# Antibody Fv variants against the mlfA carrier domain

The starting design is an antibody Fv that has no reliably predicted placement on its target, the carrier domain of malformin synthetase mlfA from Aspergillus vadensis. All structures and outcomes here come from computation, not from experiment.

Target: TPASELERTLLELWAATLALDAETIHGDDSFFELGGDSVSAMKLVATARDKFKLSLSVPQMFRYPTIRQLAAEFGGPA

Starting design: VH: EVQLVQSGAEVKKPGSSVKVSCKASGGTSSNPASSWVRQAPGQGLEWMGGIAPFIDITNYAQKFQGRVTITADESTSTAYMELSSLRSEDTAVYYCARGFDRILAGIASWGQGTLVTVSS VL: NFMLTQPHSVSESPGKTVTISCTRSSGRIGRPLLYWYQQRPGSAPTTVIYRGNNRPSGVPDRFSGSIDSSSNSASLTISGLKTEDEADYYCQSYDSLAFIIVFGGGTKLTVL

Numbering runs sequentially along each chain and follows no antibody scheme. Each variant is built on, and compared with, the baseline: the best design so far.

## Light P32F

Light Pro32 lies in CDR-L1, with no contacts assignable while the placement is uncertain. Here P32F is examined, and it enhances predicted binding. The new ring rests against target Glu33, Leu34 and Gly35, probably offering a broad surface that proline cannot. This variant becomes the baseline.

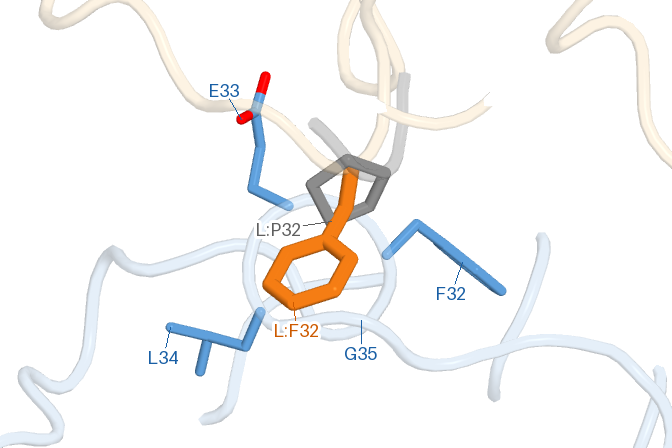
Light P32F, with the old side chain gray, the new one orange, and target Phe32, Glu33, Leu34 and Gly35 blue. Dashes in these pictures mark polar contacts in a single prediction; the text counts only contacts that most of the models share.

## Light L97Y

Light Leu97 in CDR-L3 lies against target Pro65. Per the model, L97Y probably leaves recognition about the same. Tyrosine hydrogen-bonds to target Glu33 and the backbone of target Asp28 and Ser30, and touches target Thr66. These gains may only offset the lost nonpolar contact with proline. Leucine stays.

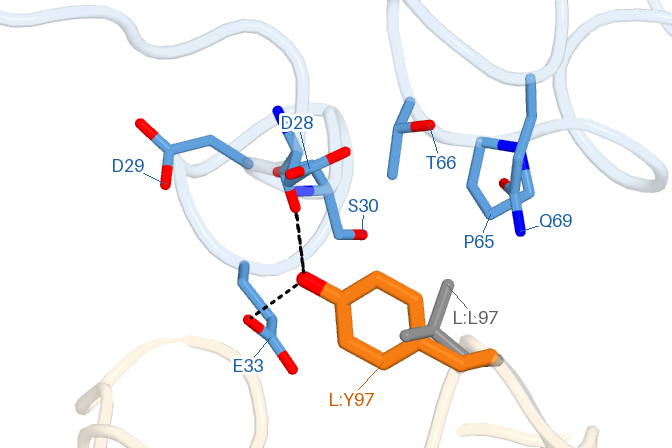
Light L97Y with target Asp28, Ser30, Glu33, Pro65 and Thr66.

## Light G30S/F99N

Light Gly30 in CDR-L1 has no lasting contact, while light Phe99 in CDR-L3 leans on target Arg63. With G30S/F99N, predicted binding goes up.

Serine touches target Glu33 and hydrogen-bonds to its backbone, and asparagine bonds to the backbone of target Phe62. Heavy Asp56 reaches target Pro59, and light Ser96 meets target Phe32 as heavy Ile103 leaves it. Either new hydrogen bond could be responsible. Both substitutions carry forward.

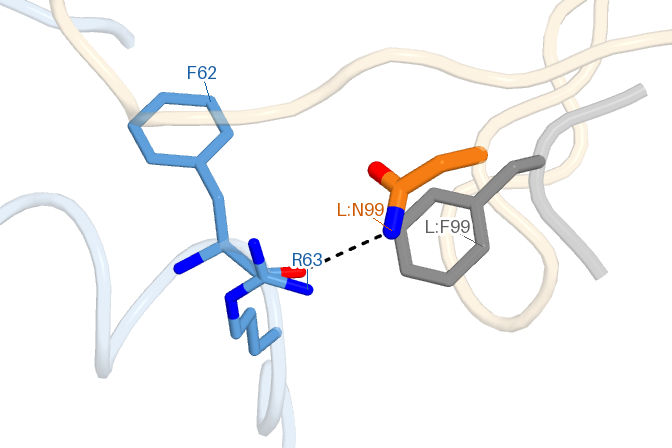
Light F99N with target Phe62 and Arg63.

## Heavy A52M

Heavy Ala52 in CDR-H2 makes no consistent contact. Following A52M, the target is expected to be bound better than by the baseline.

Methionine only grazes target Phe62, but heavy Ile55, Ile57 and Ile103 gain contacts with target Pro59, Arg63 and Phe32, respectively. Meanwhile heavy Phe54 leaves target Met42, heavy Asp56 leaves target Pro59, and light Asn99 loses its backbone bond. The longer side chain may help indirectly, by resettling the loops. It joins the baseline.

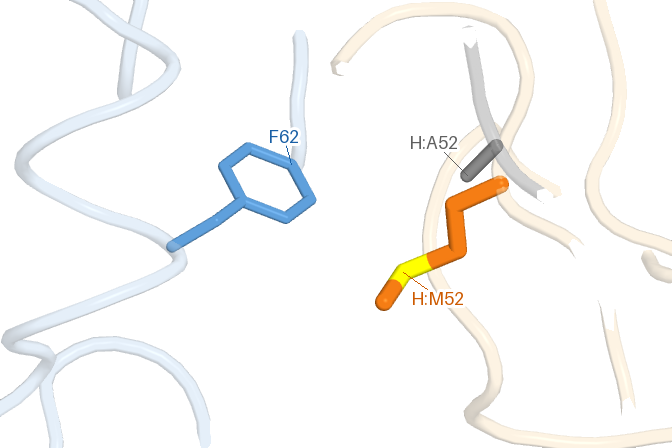
Heavy A52M with target Phe62.

## Heavy I55L/D101E

Heavy Ile55 in CDR-H2 covers target Pro59 and Phe62, and its backbone hydrogen-bonds to target Arg63. Heavy Asp101 in CDR-H3 bonds to both the side chain and backbone of target Ser38. I55L/D101E pushes predicted binding sharply downward.

Leucine retains only target Phe62, glutamate sits near the negative charge of target Asp37, and heavy Ile57 loses target Arg63. Repulsion and a poorer fit may both contribute. Neither substitution is kept.

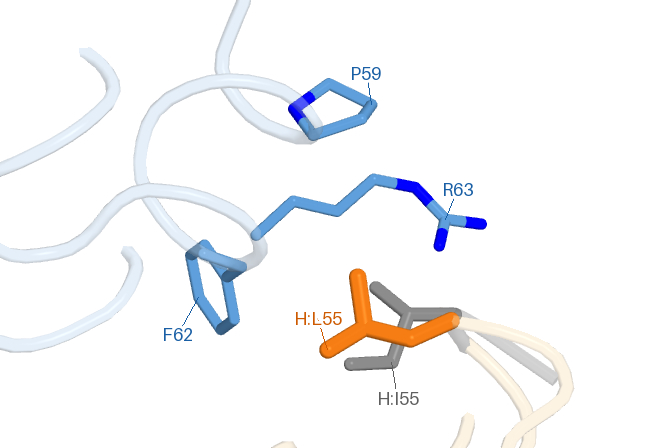
Heavy I55L with target Pro59, Phe62 and Arg63, the old binder overlaid on the new pose.

## Heavy I57V/light F32I

Heavy Ile57 in CDR-H2 touches target Arg63, and light Phe32 covers target Leu34 and Gly35. Examined together, I57V/F32I greatly diminishes modelled binding.

Valine merely brushes target Phe62, the new isoleucine keeps only target Gly35, and light Ser30 no longer nestles against target Glu33. Both smaller side chains seem to lack reach, though their effects cannot be separated. The baseline stands.

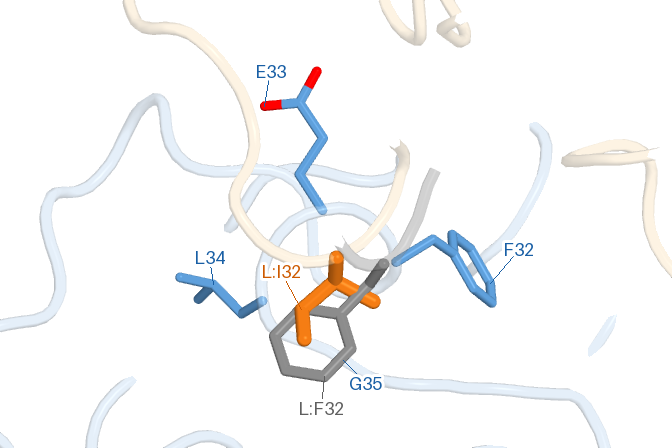
Light F32I with target Phe32, Glu33, Leu34 and Gly35.

## Heavy D101I

Heavy Asp101, the hydrogen-bond partner of target Ser38, now changes alone. Per the model, D101I probably impairs recognition severely. Isoleucine finds no stable contact. Its side chain cannot accept hydrogen bonds, which suggests that those made by aspartate are an important anchor. Aspartate stays.

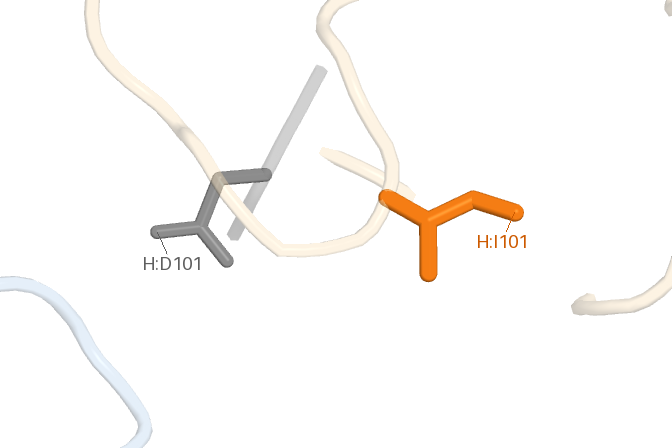
Heavy D101I, the old binder overlaid on the new pose, with no target residue near enough to draw.

## Heavy I57E/light L33R

Heavy Ile57 rests on target Arg63, and light Leu33 in CDR-L1 on target Phe32 and Glu33. With I57E/L33R, predicted binding goes far down.

The Fv has no dependable placement, so new contacts cannot be read. Each new charge might seem to complement a target neighbor, but burying it may cost more than pairing returns. The pair is dropped.

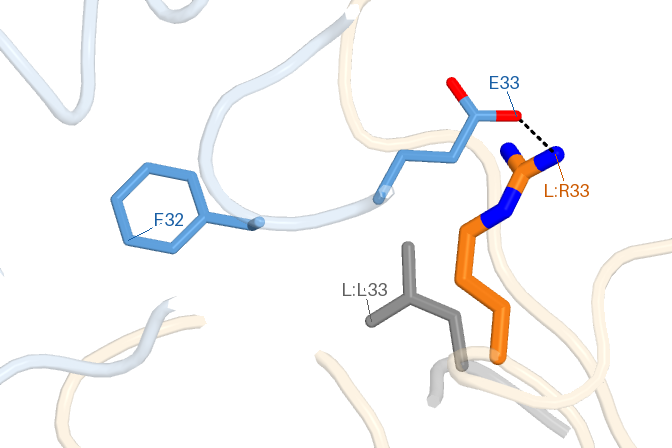
Light L33R with target Phe32 and Glu33.

## Heavy I57F/light N99I

Heavy Ile57 contacts target Arg63, while light Asn99 now only skims target Phe62. Following I57F/N99I, the target is predicted to be bound better than by the baseline.

Phenylalanine lies against target Arg63, and isoleucine lightly touches target Phe62 and Arg63. Heavy Arg102 gains a hydrogen bond to target Ser38, while light Ser96 leaves target Phe32. An aromatic face often suits arginine and may help here, but neither substitution is tested alone. Both enter the baseline.

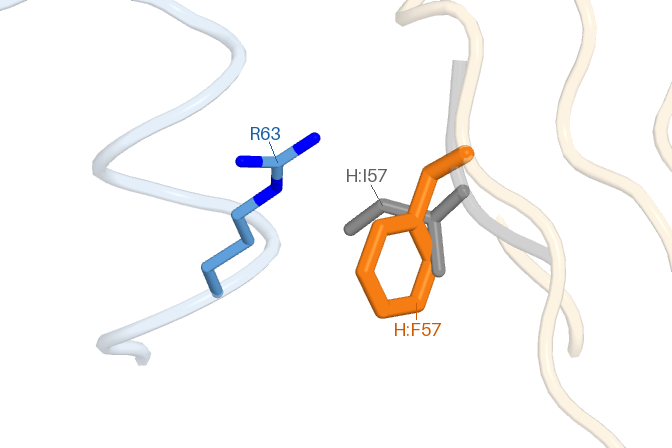
Heavy I57F with target Arg63.

## Light S30N

Light Ser30 touches target Glu33 and hydrogen-bonds to its backbone. S30N pushes predicted binding downward. Asparagine preserves both interactions, but nearby light Arg28 loses its salt bridge to target Asp29. The larger side chain may disturb this part of CDR-L1. Serine stays.

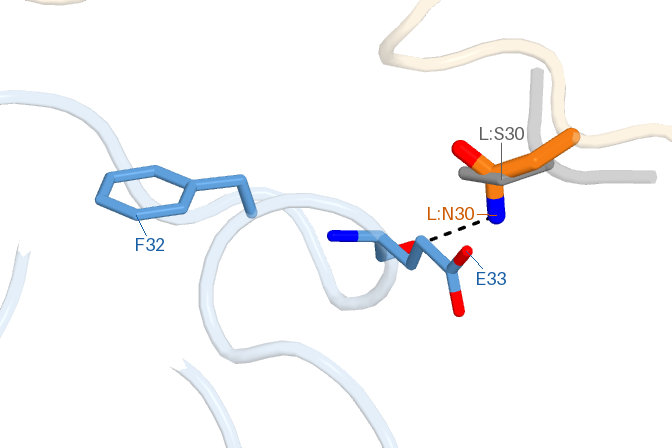
Light S30N with target Phe32 and Glu33.

## Heavy F57E/D101H

Heavy Phe57 lies on target Arg63, and heavy Asp101 touches and hydrogen-bonds to target Ser38. Here F57E/D101H is examined, and computed binding is greatly diminished.

No trustworthy placement emerges. Losing the aspartate is a plausible cause, given D101I, and exchanging the ring for glutamate may add to it. The baseline is unchanged.

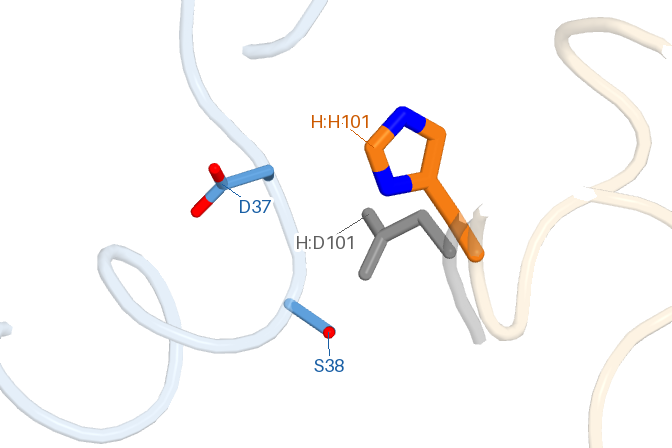
Heavy D101H with target Asp37 and Ser38.

## Heavy F57Y/light F32S

Heavy Phe57 meets target Arg63, and light Phe32 spans target Leu34 and Gly35. Per the model, F57Y/F32S probably impairs recognition.

Tyrosine retains the arginine contact, whereas serine only brushes the target stretch from Phe32 to Gly35. Loss of the light-chain ring is the likelier cause, although tyrosine's hydroxyl cannot be excluded. Both phenylalanines remain.

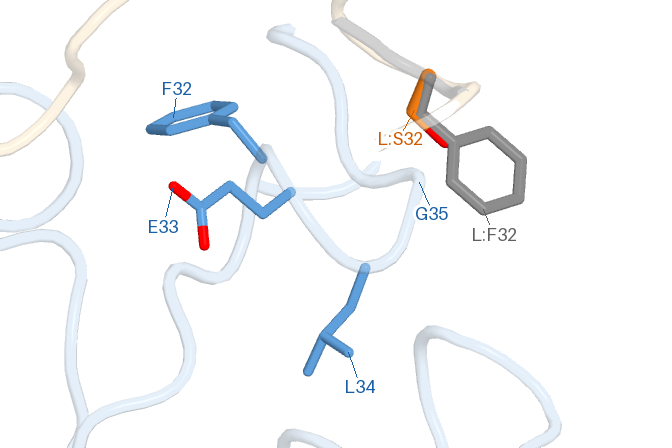
Light F32S with target Phe32, Glu33, Leu34 and Gly35.

## Heavy R102D/light L33F

Heavy Arg102 in CDR-H3 hydrogen-bonds to target Ser38 and lies against it and target Phe62. Light Leu33 contacts target Phe32 and Glu33. With R102D/L33F, predicted binding falls steeply.

The placement is too uncertain to assign contacts. Aspartate shortens the side chain and reverses its charge, while phenylalanine may crowd a space suited to leucine. Neither carries forward.

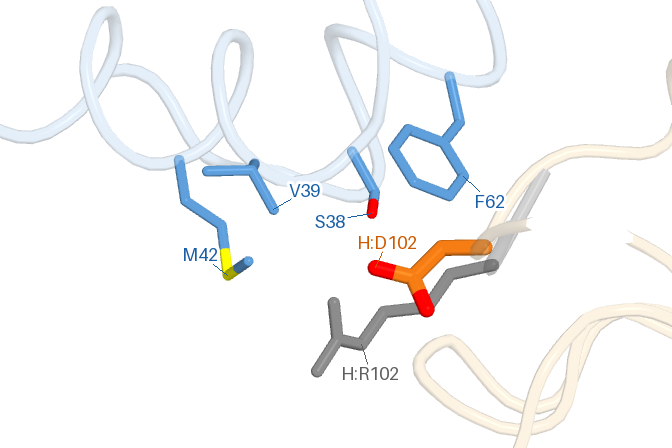
Heavy R102D with target Ser38, Val39, Met42 and Phe62, the variant overlaid on the earlier pose.

## Light S30D/R51F

Light Ser30 hydrogen-bonds to the backbone of target Glu33, and light Arg51 in CDR-L2 to that of target Gly35. Following S30D/R51F, the target is expected to be bound far worse than by the baseline.

The model settles on no clear arrangement. Aspartate may repel target Glu33, and phenylalanine lacks arginine's hydrogen-bond donors. The baseline holds.

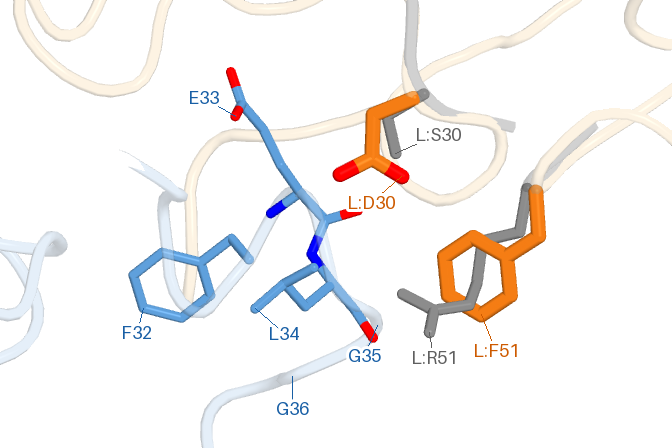
Light S30D/R51F with target Phe32 through Gly36, the variant overlaid on the earlier pose.

## Heavy F57I/R102D

Heavy Phe57 contacts target Arg63, and heavy Arg102 spans target Ser38 and Phe62. F57I/R102D pushes predicted binding downward.

Isoleucine still meets target Arg63, but the new aspartate only rests against target Ser38. Neighboring heavy Asp101 loses its close fit and backbone bond to that serine, and sits near the like charge of target Asp37. An overly acidic CDR-H3 is a plausible explanation, though the missing ring may also matter. Neither substitution is retained.

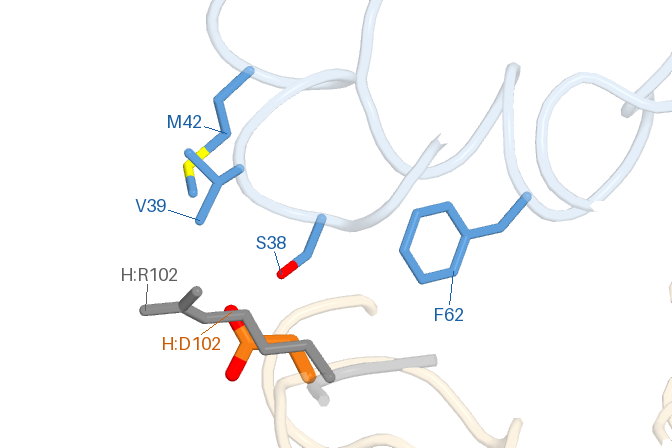
Heavy R102D with target Ser38, Val39, Met42 and Phe62.

## The final design

The best design is the heavy I57F/light N99I variant. Relative to the start it carries heavy A52M/I57F and light G30S/P32F/F99I. Its predicted binding is far better, and its interface is modelled with confidence.

Final design: VH: EVQLVQSGAEVKKPGSSVKVSCKASGGTSSNPASSWVRQAPGQGLEWMGGIMPFIDFTNYAQKFQGRVTITADESTSTAYMELSSLRSEDTAVYYCARGFDRILAGIASWGQGTLVTVSS VL: NFMLTQPHSVSESPGKTVTISCTRSSGRISRFLLYWYQQRPGSAPTTVIYRGNNRPSGVPDRFSGSIDSSSNSASLTISGLKTEDEADYYCQSYDSLAIIIVFGGGTKLTVL

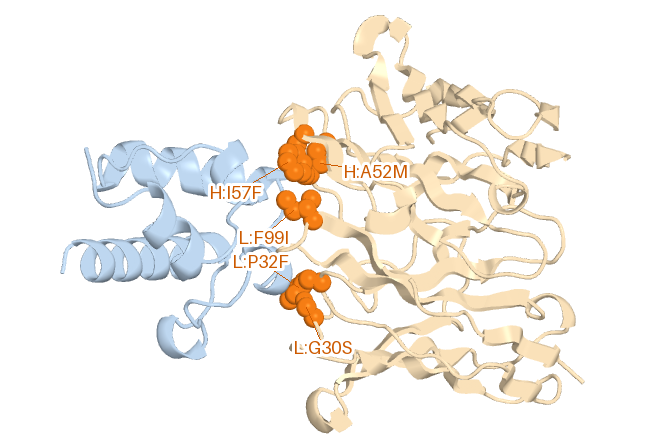
The whole final complex, with the target pale blue, the binder pale orange and side chains that differ from the start as orange spheres.

## What the predictions favor

Around target Pro59, Phe62 and Arg63, the predictions favor sizeable nonpolar side chains in CDR-H2. Heavy Met52, Phe54 and Ile55 gather around target Phe62, while heavy Phe57 lies against target Arg63. At target Ser38 they favor a short hydrogen-bond acceptor, heavy Asp101, beside the long, positive heavy Arg102. Nonpolar heavy Ile103 bridges target Phe32 and Phe62.

Along target Phe32 to Gly35, they favor an aromatic light Phe32 and an aliphatic light Leu33, with small light Ser30 and light Arg51 bonding to the target backbone. Light Arg28 pairs with target Asp29, and light Ser96 bonds to target Ser30. Light position 97 tolerates leucine or tyrosine.

The predictions argue most directly against isoleucine at heavy 101 and asparagine at light 30. Paired substitutions, where blame is less certain, also caution against shrinking light Phe32, replacing light Leu33 or Arg51, lengthening heavy Asp101, and placing acids at heavy 57, heavy 102 or light 30.